Side-chain replacements in a nanobody against ThiS

The target is the thiamine biosynthesis protein ThiS from Verrucomicrobiota.

Target sequence: MKTVTVNGQPREVAASTAAELVEELGLPAPTVLVEINGKALHRSEWPTEAISEGGVIEILRVSAGG

Starting nanobody, numbered sequentially along its chain: QVQLVESGGGLVQPGGSLRLSCAASGSLSSMYTIGWYRQAPGEQRESVASMTRSGRTYYADSVKGRFTISRDNAKNTVALQMNSLKPEDTAVYYCHAFGDRGGDLSDYWGQGTQVTVSS

Backbone model:
């Protein structure tokens, strides 16, 4: 387990990558965007982007386009 | 809005067991995760156990093998069975849910229930 911040809330997570974190949070992957430590991630980067102790993660819900 | 109310806390001797329960006013089955956090005096709130909508569970290393999270969708409750309790488990335990609210992601918190493990 490592301690990170998700949308301003401290969380202990087992995830090692952004992809694992989205899964651990139970989120439907197509509906969110992920930023780690100020870096906005393309979905192709999620499987390899590391989650580190003290990481600052912002997860945004994607608004439905009309 | 979802309201969460914990119960089942109390004073217990080391090695004992307690079962915490959390009742919700809204549907817990629609949440992405549900779970339990705890906070000891002077410390940050820490994750204890969580469960995803699909039933996957996650536990803090310090409680693995001793605590079990479960969900009863018919009763709209989540529970934490705590076995082999230690003095370091002494904390206020909070029920937690994570889900959508008005198109955004939101955390929902109960008011907490005290667990004290002392001889």
């Amino acid at each position: 387990m490592k301690t990170v911040t998700v949308n301003g809330q401290p969380r202990e997570v087992a995830a090692s990558t952004a992809a694992e974190l989205v899964e651990e949070l139970g989120l439907p992957a197509p509906t969110v965007l992920v930023e780690i430590n100020g870096k906005a991630l393309h979905r192709s980067e999620w499987p390899t982007e590391a989650i580190s102790e003290g990481g600052v993660i912002e997860i945004l819900r994607v608004s439905a386009g009309g | 809005q979802v309201q969460l109310v914990e119960s089942g806390g109390g004073l217990v001797q080391p090695g004992g067991s307690l079962r915490l329960s959390c009742a919700a006013s809204g549907s817990l089955s629609s949440m992405y995760t549900i779970g339990w956090y705890r906070q000891a005096p002077g410390e940050q709130r820490e994750s204890v156990a969580s469960m995803t909508r699909s039933g996957r569970t996650y536990y803090a290393d310090s409680v693995k093998g001793r605590f079990t999270i479960s969900r009863d969708n018919a009763k709209n409750t989540v529970a934490l069975q705590m076995n082999s309790l230690k003095p370091e488990d002494t904390a206020v335990y909070y029920c937690h849910a994570f889900g959508d609210r008005g198109g955004d992601l939101s955390d929902y918190w109960g008011q907490g229930t005290q667990v004290t493990v002392s001889s």

All structures and binding outcomes here are computed, not measured.

1. Q: If the starting design acquires T52→Y/F98→V, which way does predicted binding move? A: Downward, most likely. In the starting binder, T52 in CDR2 grazes the target's E23, E24 and G26, while F98 in CDR3 rests against target L27. The variant cannot be placed reliably. Tyrosine may crowd the target's helix, or valine may fall short of the leucine.

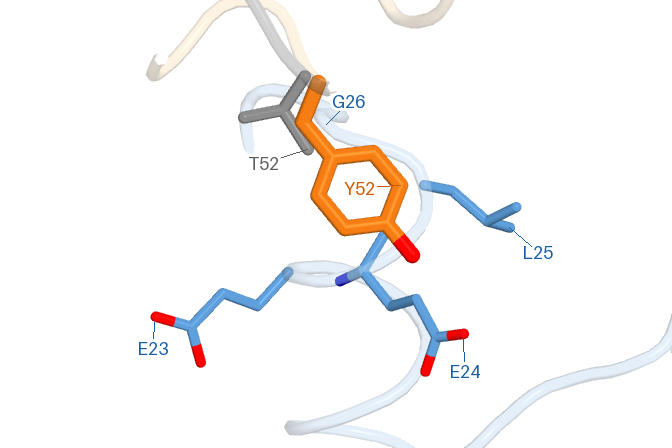
T52→Y overlaid on the earlier pose, with the old side chain gray, the new one orange, and target E23, E24, L25 and G26 blue. Throughout, dashed lines are the polar contacts of just the one model drawn; the description keeps to bonds found in a majority of the models.

2. Q: How would you describe the impact of H96→W on predicted binding? A: Negative, most likely. The binder's H96, in CDR3, only brushes target R11, and with tryptophan there is no dependable model of the complex. The larger, rigid ring system may not fit beside that arginine.

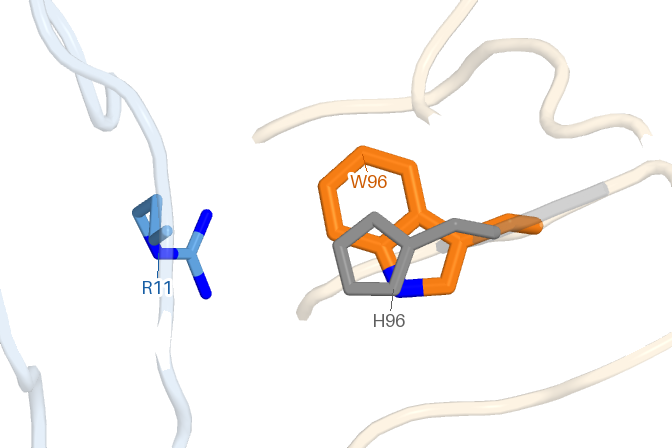
H96→W beside target R11.

3. Q: With T33→V/H96→R, does the binder hold the target more firmly? A: Yes, a firmer hold is predicted, and this variant becomes the running best. In CDR1, V33 meets target L25 as threonine did, but with a wholly nonpolar side chain. The binder's R96 hydrogen-bonds to the backbone of target P10 and lies along R11, despite their shared positive charge. Elsewhere, binder S47 gains a backbone hydrogen bond to target E12, binder F98 reaches target V6 and L25, and binder E46 no longer sits near the like-charged E12. Either replacement, or both, could be responsible.

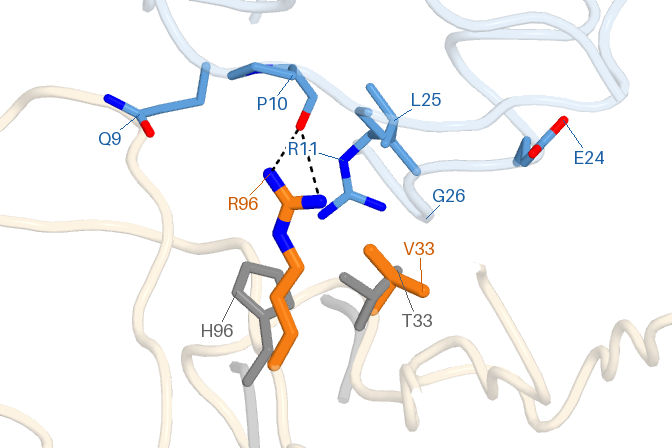
T33→V/H96→R with target Q9, P10, R11 and L25.

4. Q: Suppose the running best acquires Y58→I/F98→Y. Where does predicted binding go? A: Sharply downward. Beforehand, Y58 in CDR2 leans on target E24, and binder F98 nestles among target V6, L25 and L27. No reliable pose emerges afterward. A hydroxyl may be unwelcome in that oily patch, and isoleucine may poorly replace a broad ring.

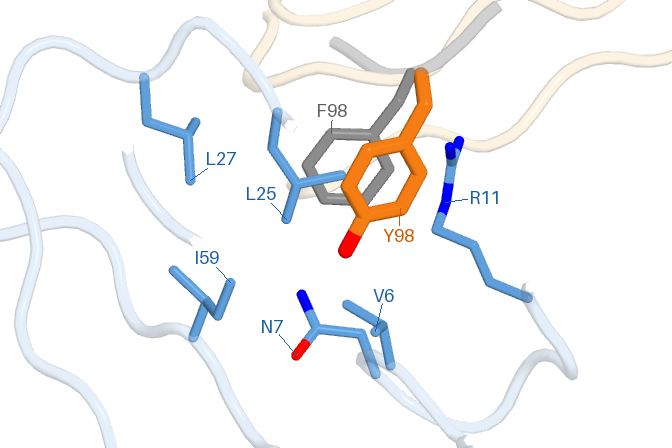
F98→Y overlaid on the earlier pose, among target V6, L25, L27 and I59.

5. Q: What impact is V33→N/D107→I expected to have on binding? A: A strongly negative one. Binder V33 touches target L25, while D107 in CDR3 contacts target Q9 and forms a salt bridge with R11. The variant's placement is uncertain, but both replacements look mismatched: an amide would face a leucine, and a hydrocarbon would face an arginine.

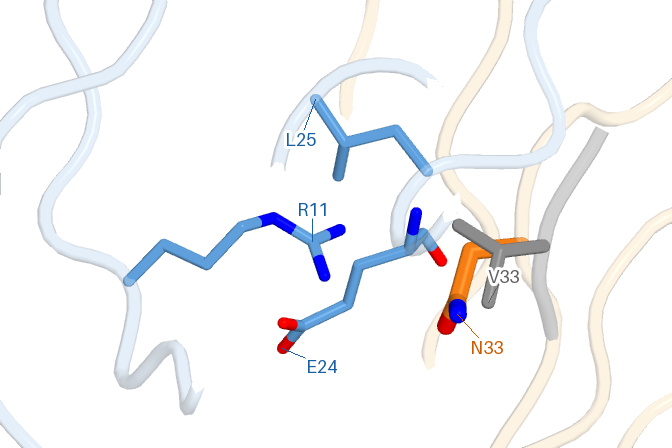
V33→N overlaid on the earlier pose, near target R11, E24 and L25.

6. Q: Does S54→G/R56→K give the binder a firmer grip? A: Yes, the modelled grip is firmer, and both CDR2 replacements are carried forward. K56 keeps the salt bridge that arginine made with target E23, and binder position 54 has no lasting target contact in either form. The contacts do not explain the gain.

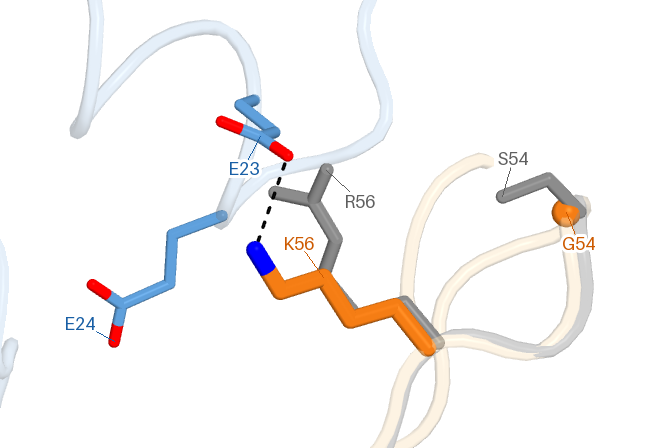
S54→G/R56→K with target E23 and E24.

7. Q: If the running best takes on T52→I/R96→K, in which direction does predicted binding shift? A: Far downward. Binder T52 sits against target G26, and binder R96 engages target P10 and R11. The variant yields no trustworthy pose. Lysine retains the charge but lacks arginine's flat hydrogen-bonding group, which may matter, though isoleucine at 52 could equally be at fault.

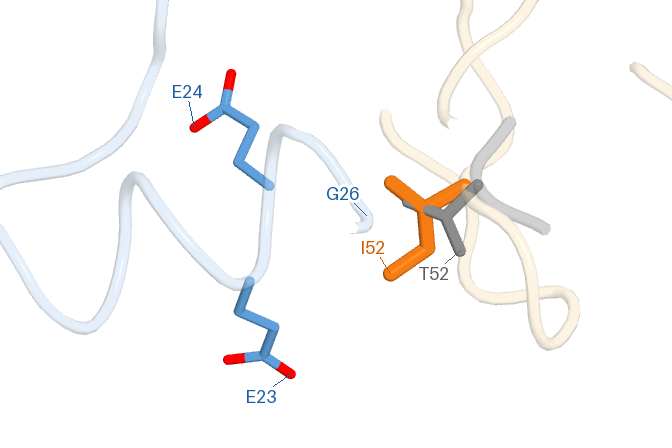
T52→I near target E23, E24 and G26.

8. Q: What is the computed effect of V33→T/R96→H on binding? A: Negative, most likely. Both positions return to their starting residues. T33 still meets target L25, but H96 loses the bond to target P10 and only skims R11. The binder's F98, L105 and D107 also lose contacts with target V6, N7 and Q9, respectively, and its E46 again approaches target E12. The V33 and R96 pair seems to help seat other parts of the binder.

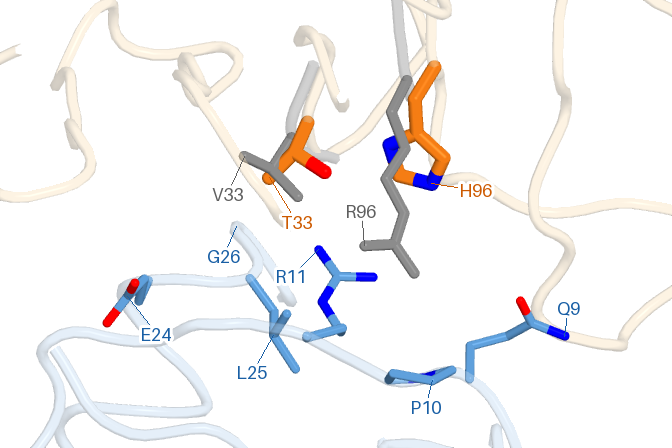
V33→T/R96→H with target Q9, P10, R11 and L25.

9. Q: Is the target held more firmly after Y32→V/T52→S? A: No, the predicted hold is much weaker. In CDR1, Y32 spreads across target G26, L27 and P28 and hydrogen-bonds to R61, while binder T52 also touches G26. The variant has no convincing pose. Both new side chains are smaller and plausibly leave this target loop less well covered.

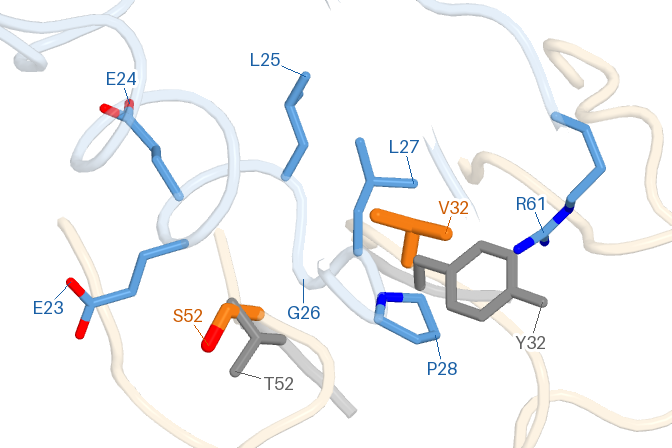
Y32→V/T52→S overlaid on the earlier pose, with target G26, L27, P28 and R61.

10. Q: With R96→H/G103→Y added to the running best, where does expected binding head? A: Steeply downward. Histidine again gives up the bond to target P10 and the close contact with R11. In CDR3, tyrosine at 103 merely grazes target R61, as glycine did. Binder S47, F98 and L105 lose contacts with target E12, V6 and N7, respectively. With V33 still present, this suggests that R96 matters, although the tyrosine may add its own penalty.

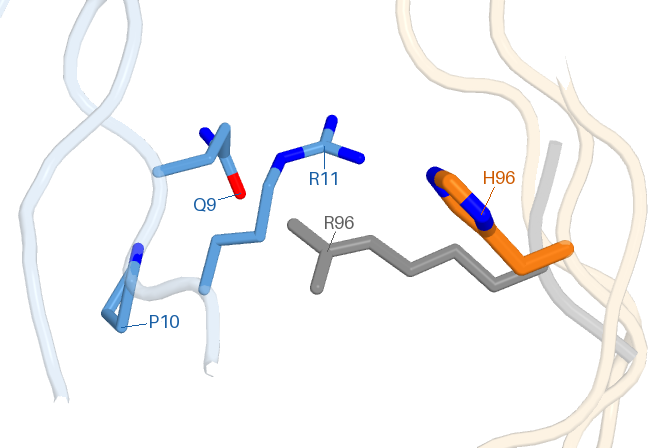
R96→H beside target Q9, P10 and R11.

11. Q: How does Y32→W/G103→D affect predicted binding? A: Very negatively. Binder Y32 covers target G26 through P28 and bonds to R61, which binder G103 lightly touches. The new contacts cannot be modelled with confidence. Tryptophan may be too bulky here, and any attraction between the new aspartate and R61 does not rescue the variant.

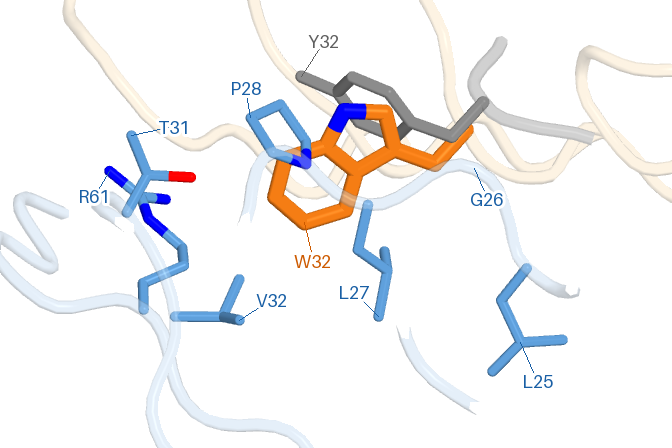
Y32→W with target G26, L27, P28 and R61.

12. Q: Does the binder hold on more tightly with T52→N? A: Yes, more tightly in the prediction, making this the running best. Threonine's contact with target G26 gives way to a hydrogen bond from asparagine to the backbone of target E23. The amide's longer polar reach probably accounts for the gain, which comes even though binder F98 loses contact with target L27 and binder L105 loses its backbone bond to target N7.

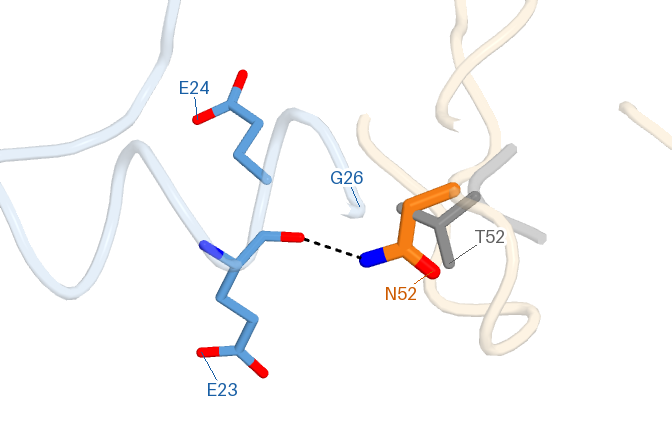
T52→N with target E23, E24 and G26.

13. Q: If the running best acquires Y32→D/Y58→L, which way does modelled binding move? A: A long way down. The binder gives up two rings, one over target G26, L27 and P28 and the other against target E24, and no reliable pose remains. A short, charged aspartate seems poorly suited to that largely nonpolar loop, though the leucine may also contribute.

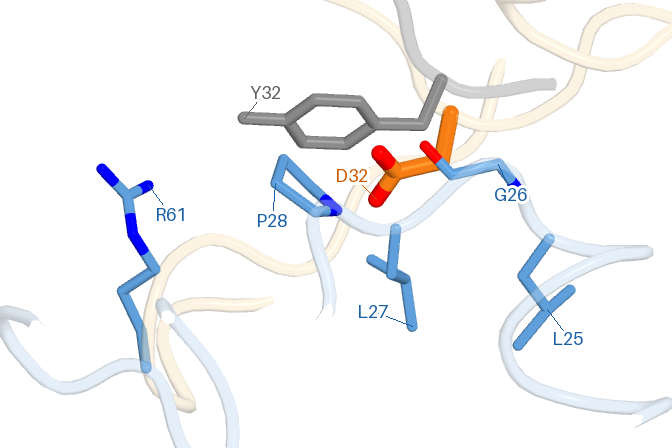
Y32→D overlaid on the earlier pose, near target G26, L27, P28 and R61.

14. Q: How would you describe the predicted impact of Y59→F/D107→E? A: Strongly negative, although both replacements are conservative. Y59 in CDR2 scarcely reaches target M1, whereas binder D107 pairs with target R11. The variant's pose is unresolved. Glutamate's extra carbon may misalign the salt bridge, but a role for the lost tyrosine hydroxyl cannot be excluded.

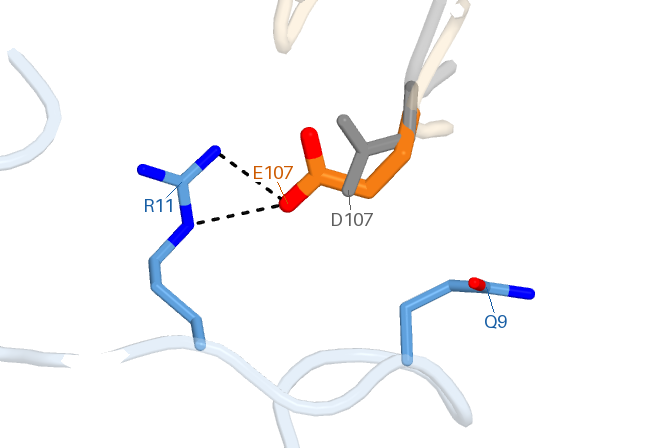
D107→E beside target Q9 and R11.

15. Q: Does Y32→I/K56→Y strengthen the binder's hold? A: No, it is predicted to loosen greatly. The variant removes both the ring lying across target G26, L27 and P28 and the positive charge paired with target E23. It cannot be positioned with confidence, and either loss could explain the decline.

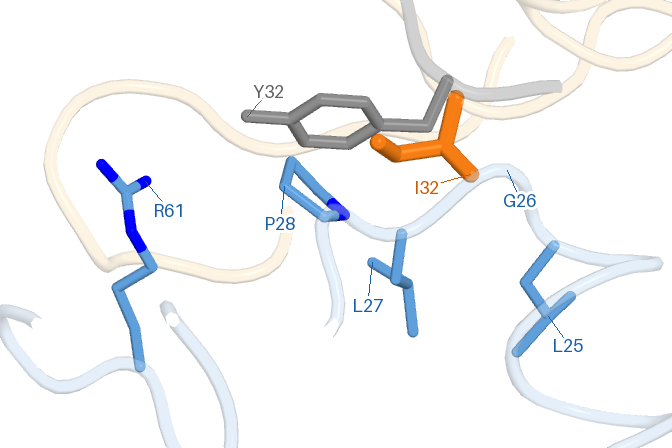
Y32→I overlaid on the earlier pose, with target G26, L27, P28 and R61.

16. Q: Now that the running best carries N52, where does V33→T/R96→H send predicted binding? A: Sharply downward. This time T33 only brushes target L25 and nearby residues, while H96 again loses the bond to target P10 and most contact with R11. Binder F98 regains target L27, but framework Y37 loses its hydrogen bond to the backbone of target E12. N52 apparently cannot compensate for the reversal.

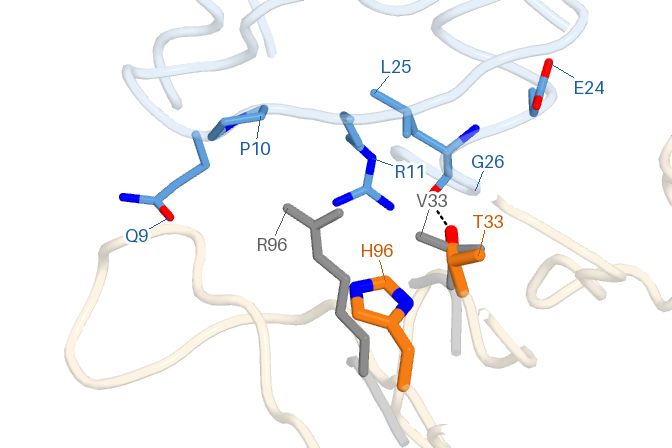
V33→T/R96→H near target P10, R11, E24 and L25.

17. Q: What effect is D100→P/L105→Y expected to have on binding? A: A severely negative one. In CDR3, D100 forms a salt bridge with target R61, and L105 tucks against target L27 and I59. No dependable pose survives. Proline removes the charge and may distort the loop, while tyrosine may overfill the leucine's space.

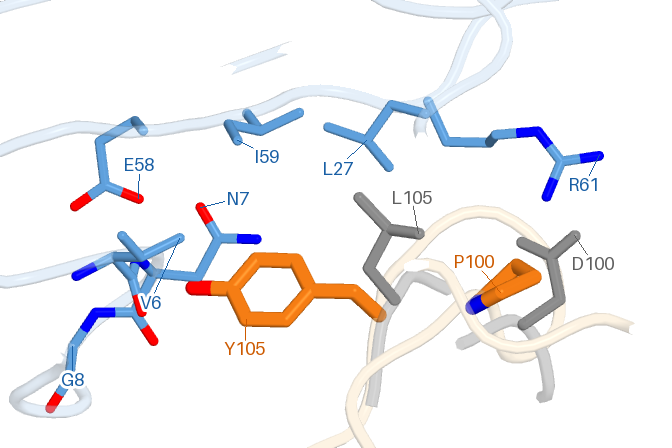
D100→P/L105→Y overlaid on the earlier pose, with target N7, L27, I59 and R61.

18. Q: With D104→I/S106→V, does the binder hold the target more firmly? A: Yes, the computed hold is firmer, and both replacements are kept. Neither CDR3 position makes steady target contact before or after, but binder F98 regains close contact with target L25 and L27. The effect is probably indirect, perhaps because these beta-branched residues favor a loop shape that seats F98 better.

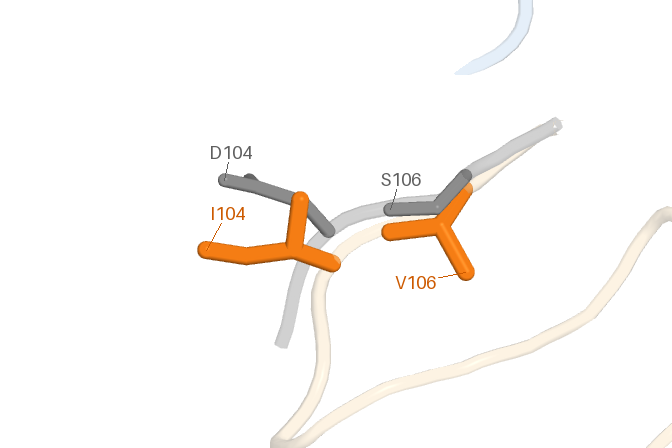
D104→I/S106→V, with no target residue near enough to be drawn.

Variant 18 is the best design overall, with a confidently modelled interface and far better predicted binding than the start. It carries T33→V/T52→N/S54→G/R56→K/H96→R/D104→I/S106→V.

Final sequence: QVQLVESGGGLVQPGGSLRLSCAASGSLSSMYVIGWYRQAPGEQRESVASMNRGGKTYYADSVKGRFTISRDNAKNTVALQMNSLKPEDTAVYYCRAFGDRGGILVDYWGQGTQVTVSS

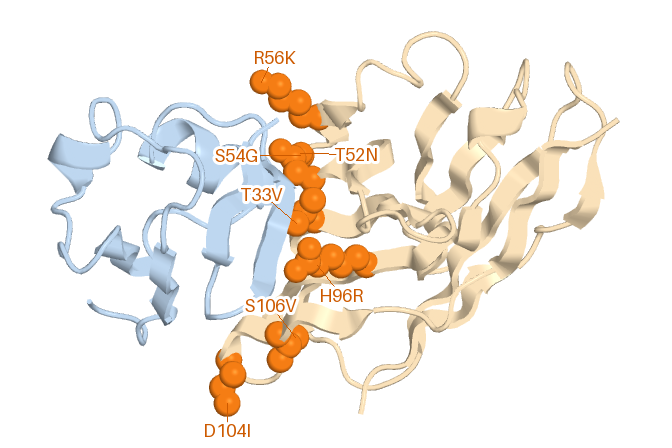
The final complex, with the target pale blue, the binder pale orange and side chains that differ from the start as orange spheres.

Against ThiS, the predictions favor a nonpolar center surrounded by well-placed polar groups. The center uses tyrosine at binder position 32 over target G26, L27 and P28, valine at 33 against target L25, phenylalanine at 98 against target L25 and L27, and leucine at 105 against target L27 and I59. Tyrosine at 58 covers target E24.

Around that center, they favor a positive side chain at binder position 56 for target E23, and aspartates at 100 and 107 for target R61 and R11. The target's backbone matters too: binder N52, R96 and Y37 hydrogen-bond to it at E23, P10 and E12, respectively. Away from the contact surface, the binder's I104 and V106 are favored as a pair.

The predictions disfavor tryptophan at binder position 96 and a joint return to T33 and H96. Every variant that replaces the binder's Y32, Y58, F98, D100, L105 or D107 also fares worse, even with similar chemistry. Those replacements all come in pairs, so their individual costs are uncertain, but keeping these residues is the choice the predictions best support.